Side-chain recognition between a minibinder and an NADH dehydrogenase

The target was a protein from Bacillales annotated as an NADH dehydrogenase, and the chain used may represent only one domain of it.

Target sequence: MAKKKFVYFVSLSSNVPYVLKKALKSAEEENEISIFFDLDGARVLDKRYLKIMERTHNIDLQKMMQQALDKGIKFFGCQMNVLIADGLELVEGAELSGVATFLETAYQADAVLTY

The binder was a helical miniprotein of 94 residues.

Starting sequence: SLEQFPPIIQERARQSAAFDSRLAKVLSKFGEYKGLSESEQLRKAISSVLSILRENYGVTNTLAVKSIVNDVIERNPEIGISKEAADKTIEELQ

Computed backbone of the complex, before any changes:
Amino acid sequence: MAKKKFVYFVSLSSNVPYVLKKALKSAEEENEISIFFDLDGARVLDKRYLKIMERTHNIDLQKMMQQALDKGIKFFGCQMNVLIADGLELVEGAELSGVATFLETAYQADAVLTY
Amino acid sequence: SLEQFPPIIQERARQSAAFDSRLAKVLSKFGEYKGLSESEQLRKAISSVLSILRENYGVTNTLAVKSIVNDVIERNPEIGISKEAADKTIEELQ
């Protein structure tokens, strides 16, 4: 079975739990996964906002994100997002990156999925 | 080509290209300041970028500023600014 490369573009923070579940399942199938968090979606990479989401939705989102990182899923946050303007406490293992780097990855992917 | 992606990605790509181009033009002033040392020129170029990031985009976080400047430097090697010098200058001005 051929290994696939998937890139997720996540622009809505409310979709992140769903996207993480999909990405984890895909990684179990030995696919390479990268997730680019942009716009509202990038908020989940800030530990402060992550805590708010966990309390509001009764979800252990930090655990899900760590599980994804442990599976080799790569997290990229948009470096010029409004979240960054408010002082960022970046989730450990996540990287800041630009849209140009995302596009380089996306052109090499078997599919690009937007949320 | 860019057209293969959904519209949201196309728009973000165009915005990113315009943003990078603007910063590259500002950083390209490095080496053009008559009578200034290399260090003084770097501080002026970086200070201008910091002003744009703060005033036009609301970006002030040092980690984000470094990441943005380093991307521009990497994609425009002819400017001749090293990552290490830029990072140090950003830390001094922040």

The site included a target helix running from Val99 to Tyr107, neighbouring strands bearing Phe9, Asp38 and Val112, and a loop containing Gln79 and Met80. The binder's N-terminal loop and first helix lay along the largely nonpolar part of this surface, while its third helix met the target's Gln79, Thr101 and Glu104. All structures and outcomes described here came from computation, with interface scores standing in for experiment. Each mutant was made from the best design so far and compared with it.

The first mutant combined Ser1Asn with Phe19Met and scored above the starting design. At the binder's N terminus, serine had only grazed the target's Tyr107, whereas asparagine rested against it. In the first helix, methionine kept the contact that phenylalanine had made with the target's Met80, and its flexible chain may have fitted that neighbour more easily than a rigid ring. Either edit could have supplied the gain, and both were carried forward.

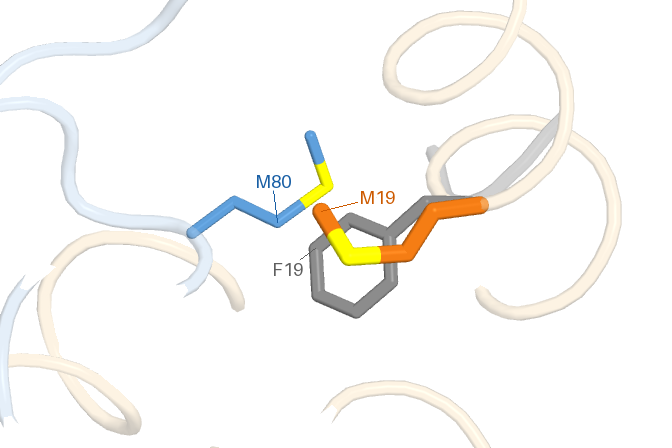
Phe19Met beside the target's Met80, with the old side chain in gray, the new one in orange and target residues in blue. Here and below, any dashes link polar atoms that lie close in one sampled model; only those that persist from model to model count as bonds in the text.

Asn1Val with Ser16Trp scored below the best design so far. Valine made only marginal contact with the target's Tyr107. Tryptophan, in the first helix, extended serine's contacts with the target's Met80 and Val99 to Cys78, Gly98 and Phe102. Elsewhere, however, the binder's Leu2 left the target's Leu103, and its Arg75 lost a hydrogen bond to the target's Thr101. The bulky ring may have gained its contacts at the expense of the surrounding fit.

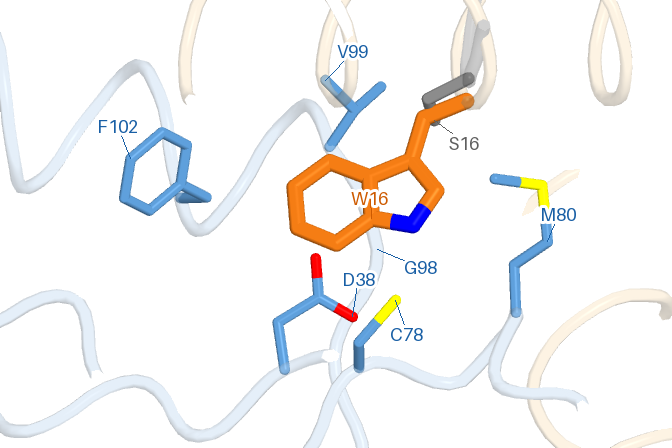
Ser16Trp with the target's Cys78, Met80, Gly98, Val99 and Phe102.

Val59Ile, a single edit in the loop before the binder's third helix, scored above the best design so far and was kept. Both side chains touched the target's Met80, but isoleucine adds a carbon while preserving valine's branch near the backbone, and it probably filled the space better. The binder's Gln15 also came against Met80, and its Ser67 gained a hydrogen bond to the backbone of the target's Leu96, although its Pro6 and Ile9 drew away from the target's Thr114.

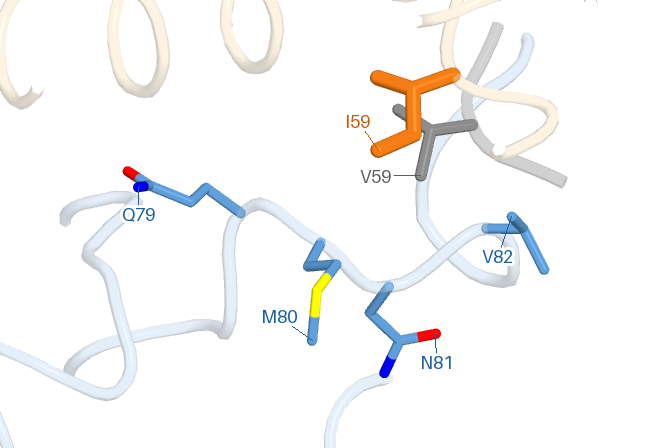
Val59Ile with the target's Gln79, Met80, Asn81 and Val82.

The mutant carrying Met19Arg and Asp71Lys fell far below the best design so far. No reliable bound arrangement was predicted, so only the old contacts offered clues. Arginine put a charge where methionine had met the target's nonpolar Met80. Lysine reversed the charge of a third-helix aspartate that had hydrogen bonded to the target's Gln79, and it could not accept such a bond as a carboxylate does.

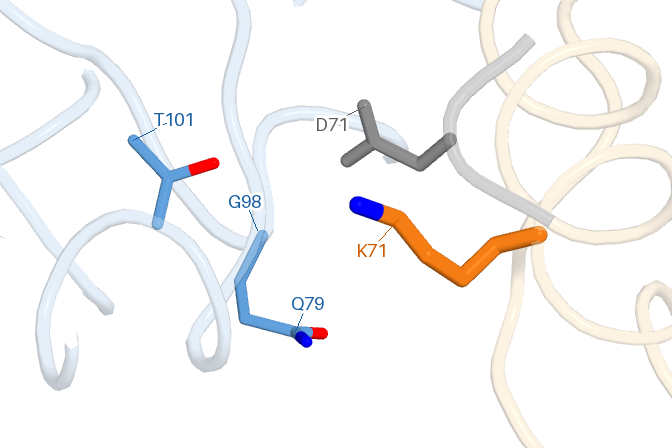
Asp71Lys with the target's Gln79, Gly98 and Thr101.

Asn1Gln with Arg12Ser also scored far lower. Glutamine lay against the target's Tyr107, which asparagine had only brushed in this comparison. Arg12, in the binder's first helix, had formed a salt bridge with the target's Asp38 and touched Leu39. Serine still hydrogen bonded to Asp38 but offered neither the charge nor the contact with Leu39, making this the likelier, though unproven, source of the decline.

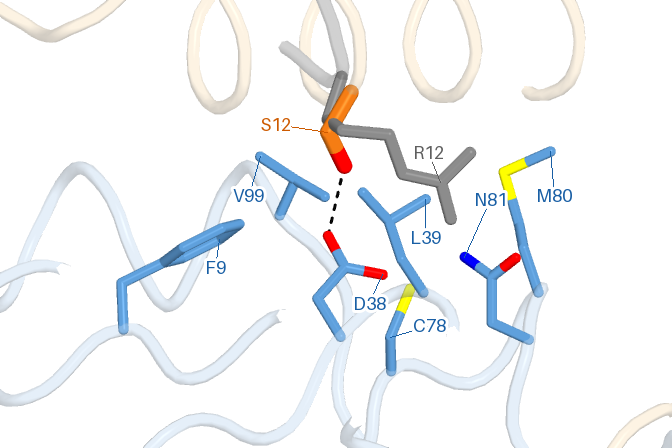
Arg12Ser with the target's Asp38, Leu39 and neighbouring residues.

Pairing Phe5Leu with Met19Ser gave a score far below the best design so far, and the binder shifted on the target. The ring of Phe5, in the N-terminal loop, had spanned the target's Leu103, Ala106, Tyr107 and Val112, of which leucine reached only Tyr107. Serine at position 19 made no lasting contact in place of the one with the target's Met80. Nonpolar surface was thus withdrawn from separate parts of the interface, which could explain the movement.

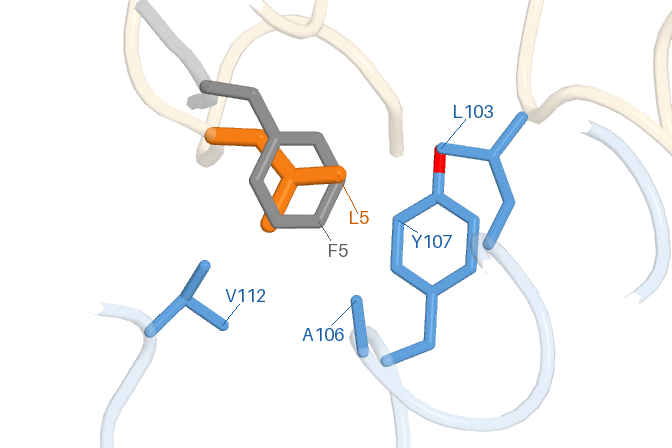
Phe5Leu with the target's Leu103, Ala106, Tyr107 and Val112.

Ile9Thr with Asp71Ser scored far lower and yielded no dependable model of the complex. The binder's Ile9, in the first helix, had sat against the target's aromatic Phe9 and Phe102, a poor setting for threonine's hydroxyl. Serine at position 71 was shorter than aspartate and may not have reached the target's Gln79. The two possible costs could not be separated.

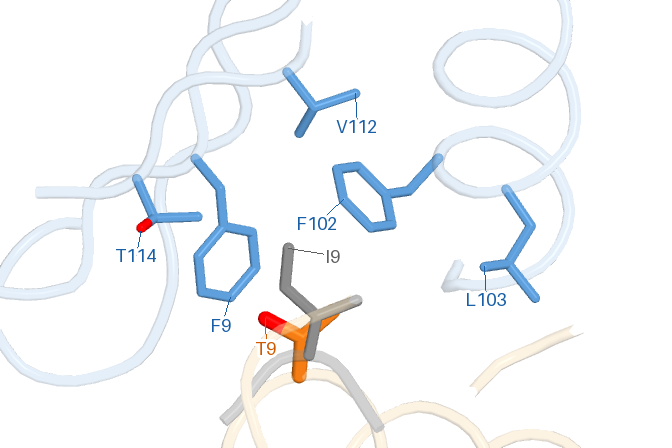
Ile9Thr with the target's Phe9, Phe102 and neighbouring residues.

Phe5Thr with Ala64Gly came out far below the best design so far. Threonine touched only Leu103 of the target patch that phenylalanine had covered. Ala64, in the binder's third helix, had been at the fringe of the target's Gln79 and Leu96, and glycine stayed faintly in touch with Leu96 alone. Glycine can destabilize a helix, but the missing ring was the more evident loss.

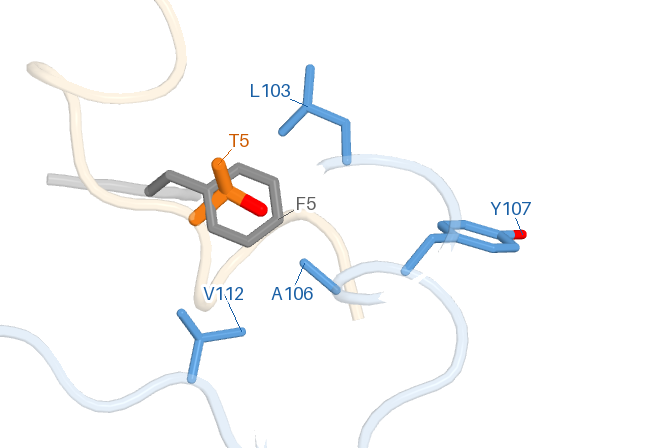
Phe5Thr with the target's Leu103, Ala106, Tyr107 and Val112.

The combination of Pro6Lys and Leu63Glu scored far lower, with no trustworthy placement of the binder. Pro6 had only skimmed the target's Thr114, and Leu63 the target's Leu96, so these contacts did not explain so large a drop. Proline may have helped to shape the loop entering the first helix, or the new charges may have been unwelcome at the edge of the interface.

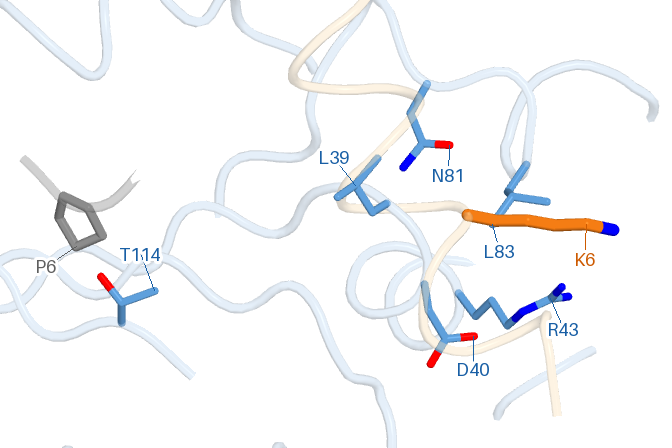
Pro6Lys, laid onto the earlier design's pose, with the target's Leu39, Asp40, Arg43 and Thr114.

Met19Phe with Ile59Leu scored below the best design so far. Both new side chains still met the target's Met80, and leucine also reached Val82, but the binder's Gln15 and Ser16 lost their contacts with Met80. Since both edits preserved nonpolar character, the result suggested that shape mattered around this methionine. It agreed with the earlier gain on introducing Met19 without isolating that residue's contribution.

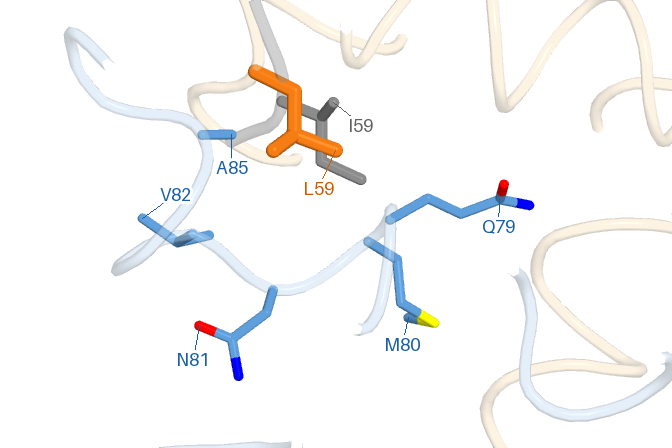
Ile59Leu with the target's Met80, Val82 and neighbouring loop residues.

Gly31Asp with Asp87Asn scored above the best design so far, and both edits were retained. Position 31 lay in a binder loop and position 87 in the fourth helix, and neither had a persistent contact with the target before or after. The contacts therefore did not account for the improvement, although an indirect effect on the binder's fold was possible.

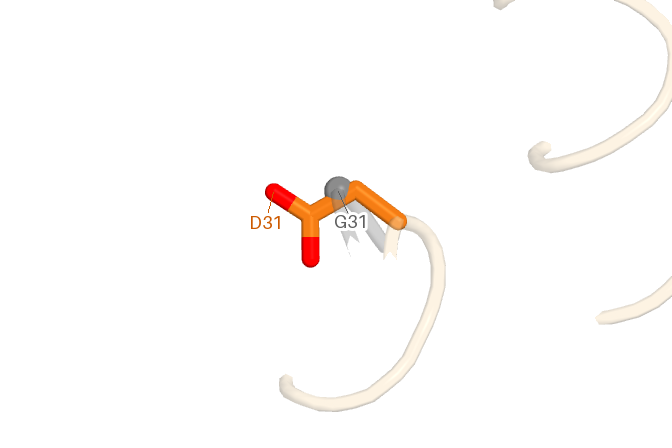
Gly31Asp, with no target residue near enough to be drawn.

Ser48Ala with Thr62Ala scored about level with the best design so far and was not adopted. These residues, in the binder's second and third helices, did not steadily engage the target in either form. Alanine suits helices, and the lost hydroxyls appeared to matter little.

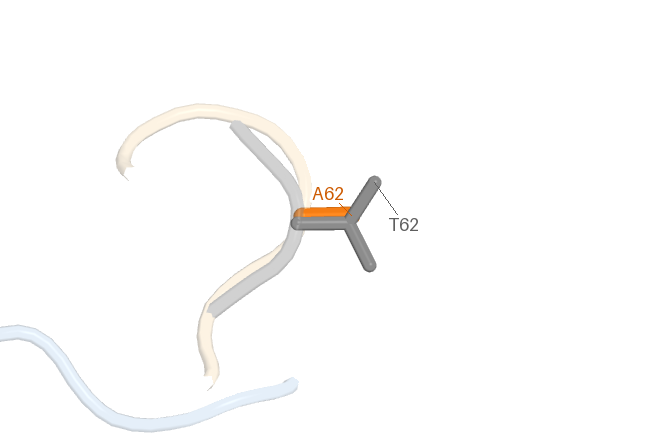
Thr62Ala, with no target residue within drawing range.

Phe5Tyr with Arg12Lys landed far below the best design so far. Tyrosine kept the target's Leu103 and Ala106 but lost Tyr107 and Val112, perhaps because its hydroxyl forced the ring to sit differently. Lysine preserved the salt bridge to the target's Asp38 but not the contact with Leu39. The binder's Leu2 also lost its backbone hydrogen bond to the target's Tyr107. Keeping an aromatic ring and a positive charge was evidently not enough for this pair.

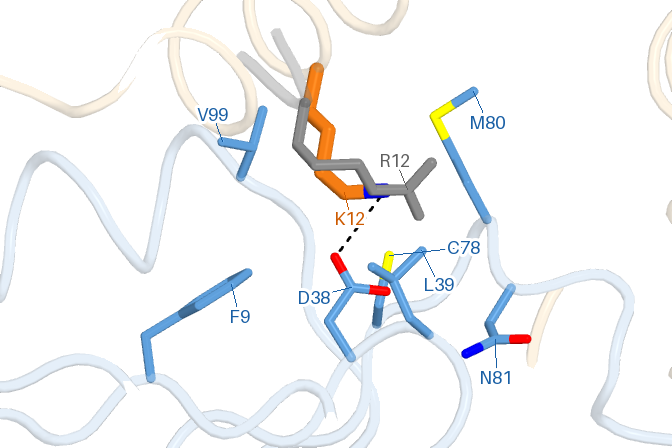
Arg12Lys with the target's Asp38, Leu39 and surrounding residues.

Asp20Thr with Ser39Glu left the score essentially unchanged, and neither edit was kept. The positions, in the binder's first and second helices, had no stable contact with the target before or after, which may be why altered charges were tolerated there.

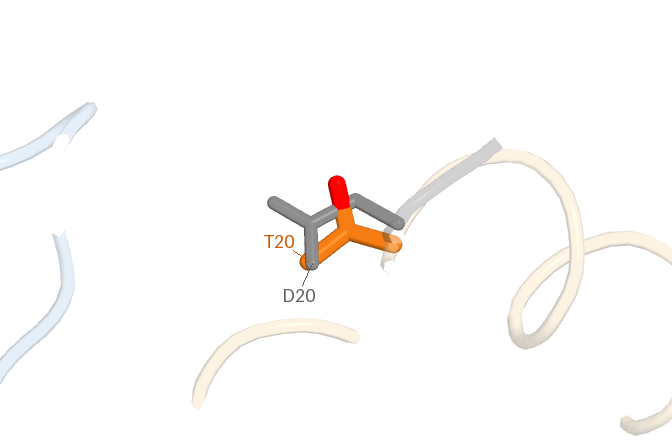
Asp20Thr, with no target residue close enough to appear.

Phe5Lys with Ser67Trp scored far below the best design so far, and no credible complex emerged. Lysine replaced the ring on the target's nonpolar patch with a charged chain. Ser67, in the binder's third helix, had hydrogen bonded to the target's Gln79 and the backbone of Leu96. Tryptophan lacked that hydroxyl and was probably too large for so close an approach.

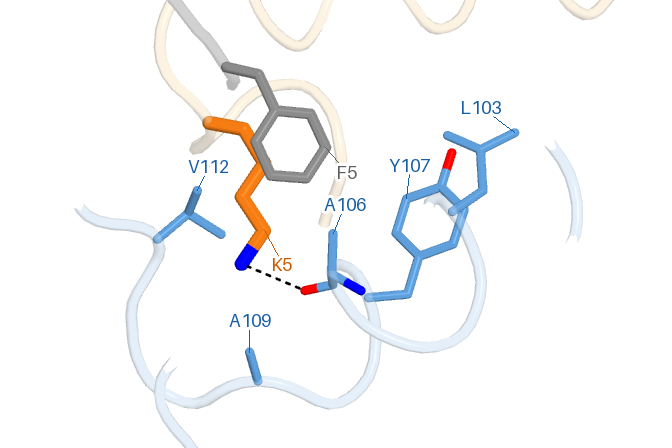
Phe5Lys with the target's Leu103, Ala106, Tyr107 and Val112.

For Gln4Met with Ile8Glu, the score was far lower. Methionine preserved the N-terminal loop's contact at position 4 with the target's Tyr107. Ile8, in the first helix, had touched the target's Phe9 and Leu39, whereas glutamate kept only Leu39. A carboxylate is costly to bury among nonpolar groups, so this edit was the more plausible cause.

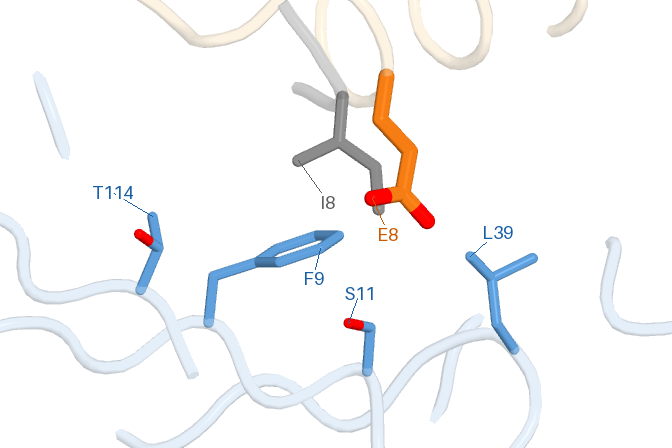
Ile8Glu with the target's Phe9, Ser11, Leu39 and Thr114.

Ile9Val with Arg22Ala scored below the best design so far. Valine still touched the target's Phe9 and Phe102, though with one carbon fewer it may have fitted less snugly, and the binder's Leu2 lost its backbone hydrogen bond to the target's Tyr107. Position 22, in the first helix, had no consistent target contact either way, but an indirect effect could not be excluded.

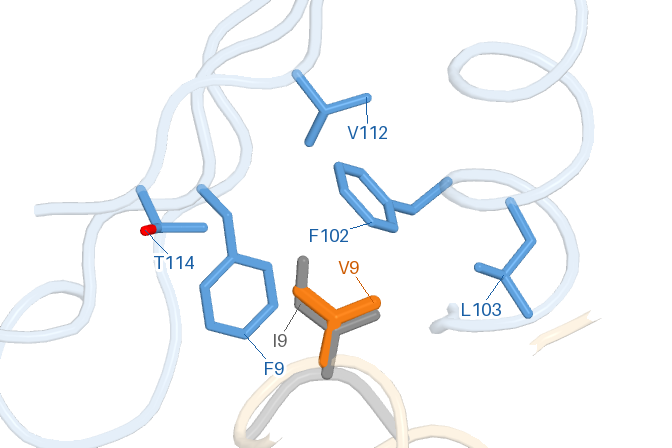
Ile9Val with the target's Phe9, Phe102 and nearby residues.

The best design overall carried Ser1Asn, Phe19Met, Gly31Asp, Val59Ile and Asp87Asn. It scored far above the starting design, and its interface was predicted with confidence.

Final sequence: NLEQFPPIIQERARQSAAMDSRLAKVLSKFDEYKGLSESEQLRKAISSVLSILRENYGITNTLAVKSIVNDVIERNPEIGISKEAANKTIEELQ

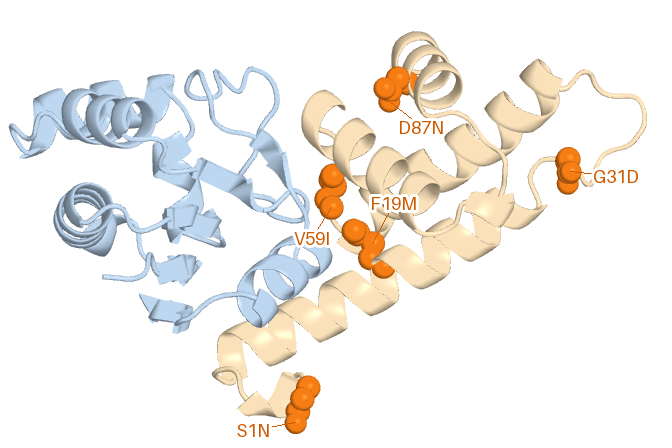
The final complex, with the target in pale blue, the binder in pale orange and side chains that differ from the start as orange spheres.

The predictions favored a binder that covered this target's nonpolar surface with closely fitted side chains: Phe5 across the target's Leu103, Ala106, Tyr107 and Val112, Ile8 and Ile9 against its Phe9, Leu39 and Phe102, and Met19 and Ile59 around its Met80. The favored polar contacts joined the binder's Arg12 to Asp38, its Ser67 and Asp71 to Gln79, and its Arg75 to Thr101 and Glu104, though Arg75 itself was never varied. Of the retained edits, only Val59Ile was tested alone, and most other preferences were inferred from pairs. With that limit, the predictions argued against charged or smaller residues at the nonpolar positions, tryptophan in place of Ser16 or Ser67, the loss of Pro6 and Leu63 together, and the assumption that a close relative could stand in for Phe5 or Arg12.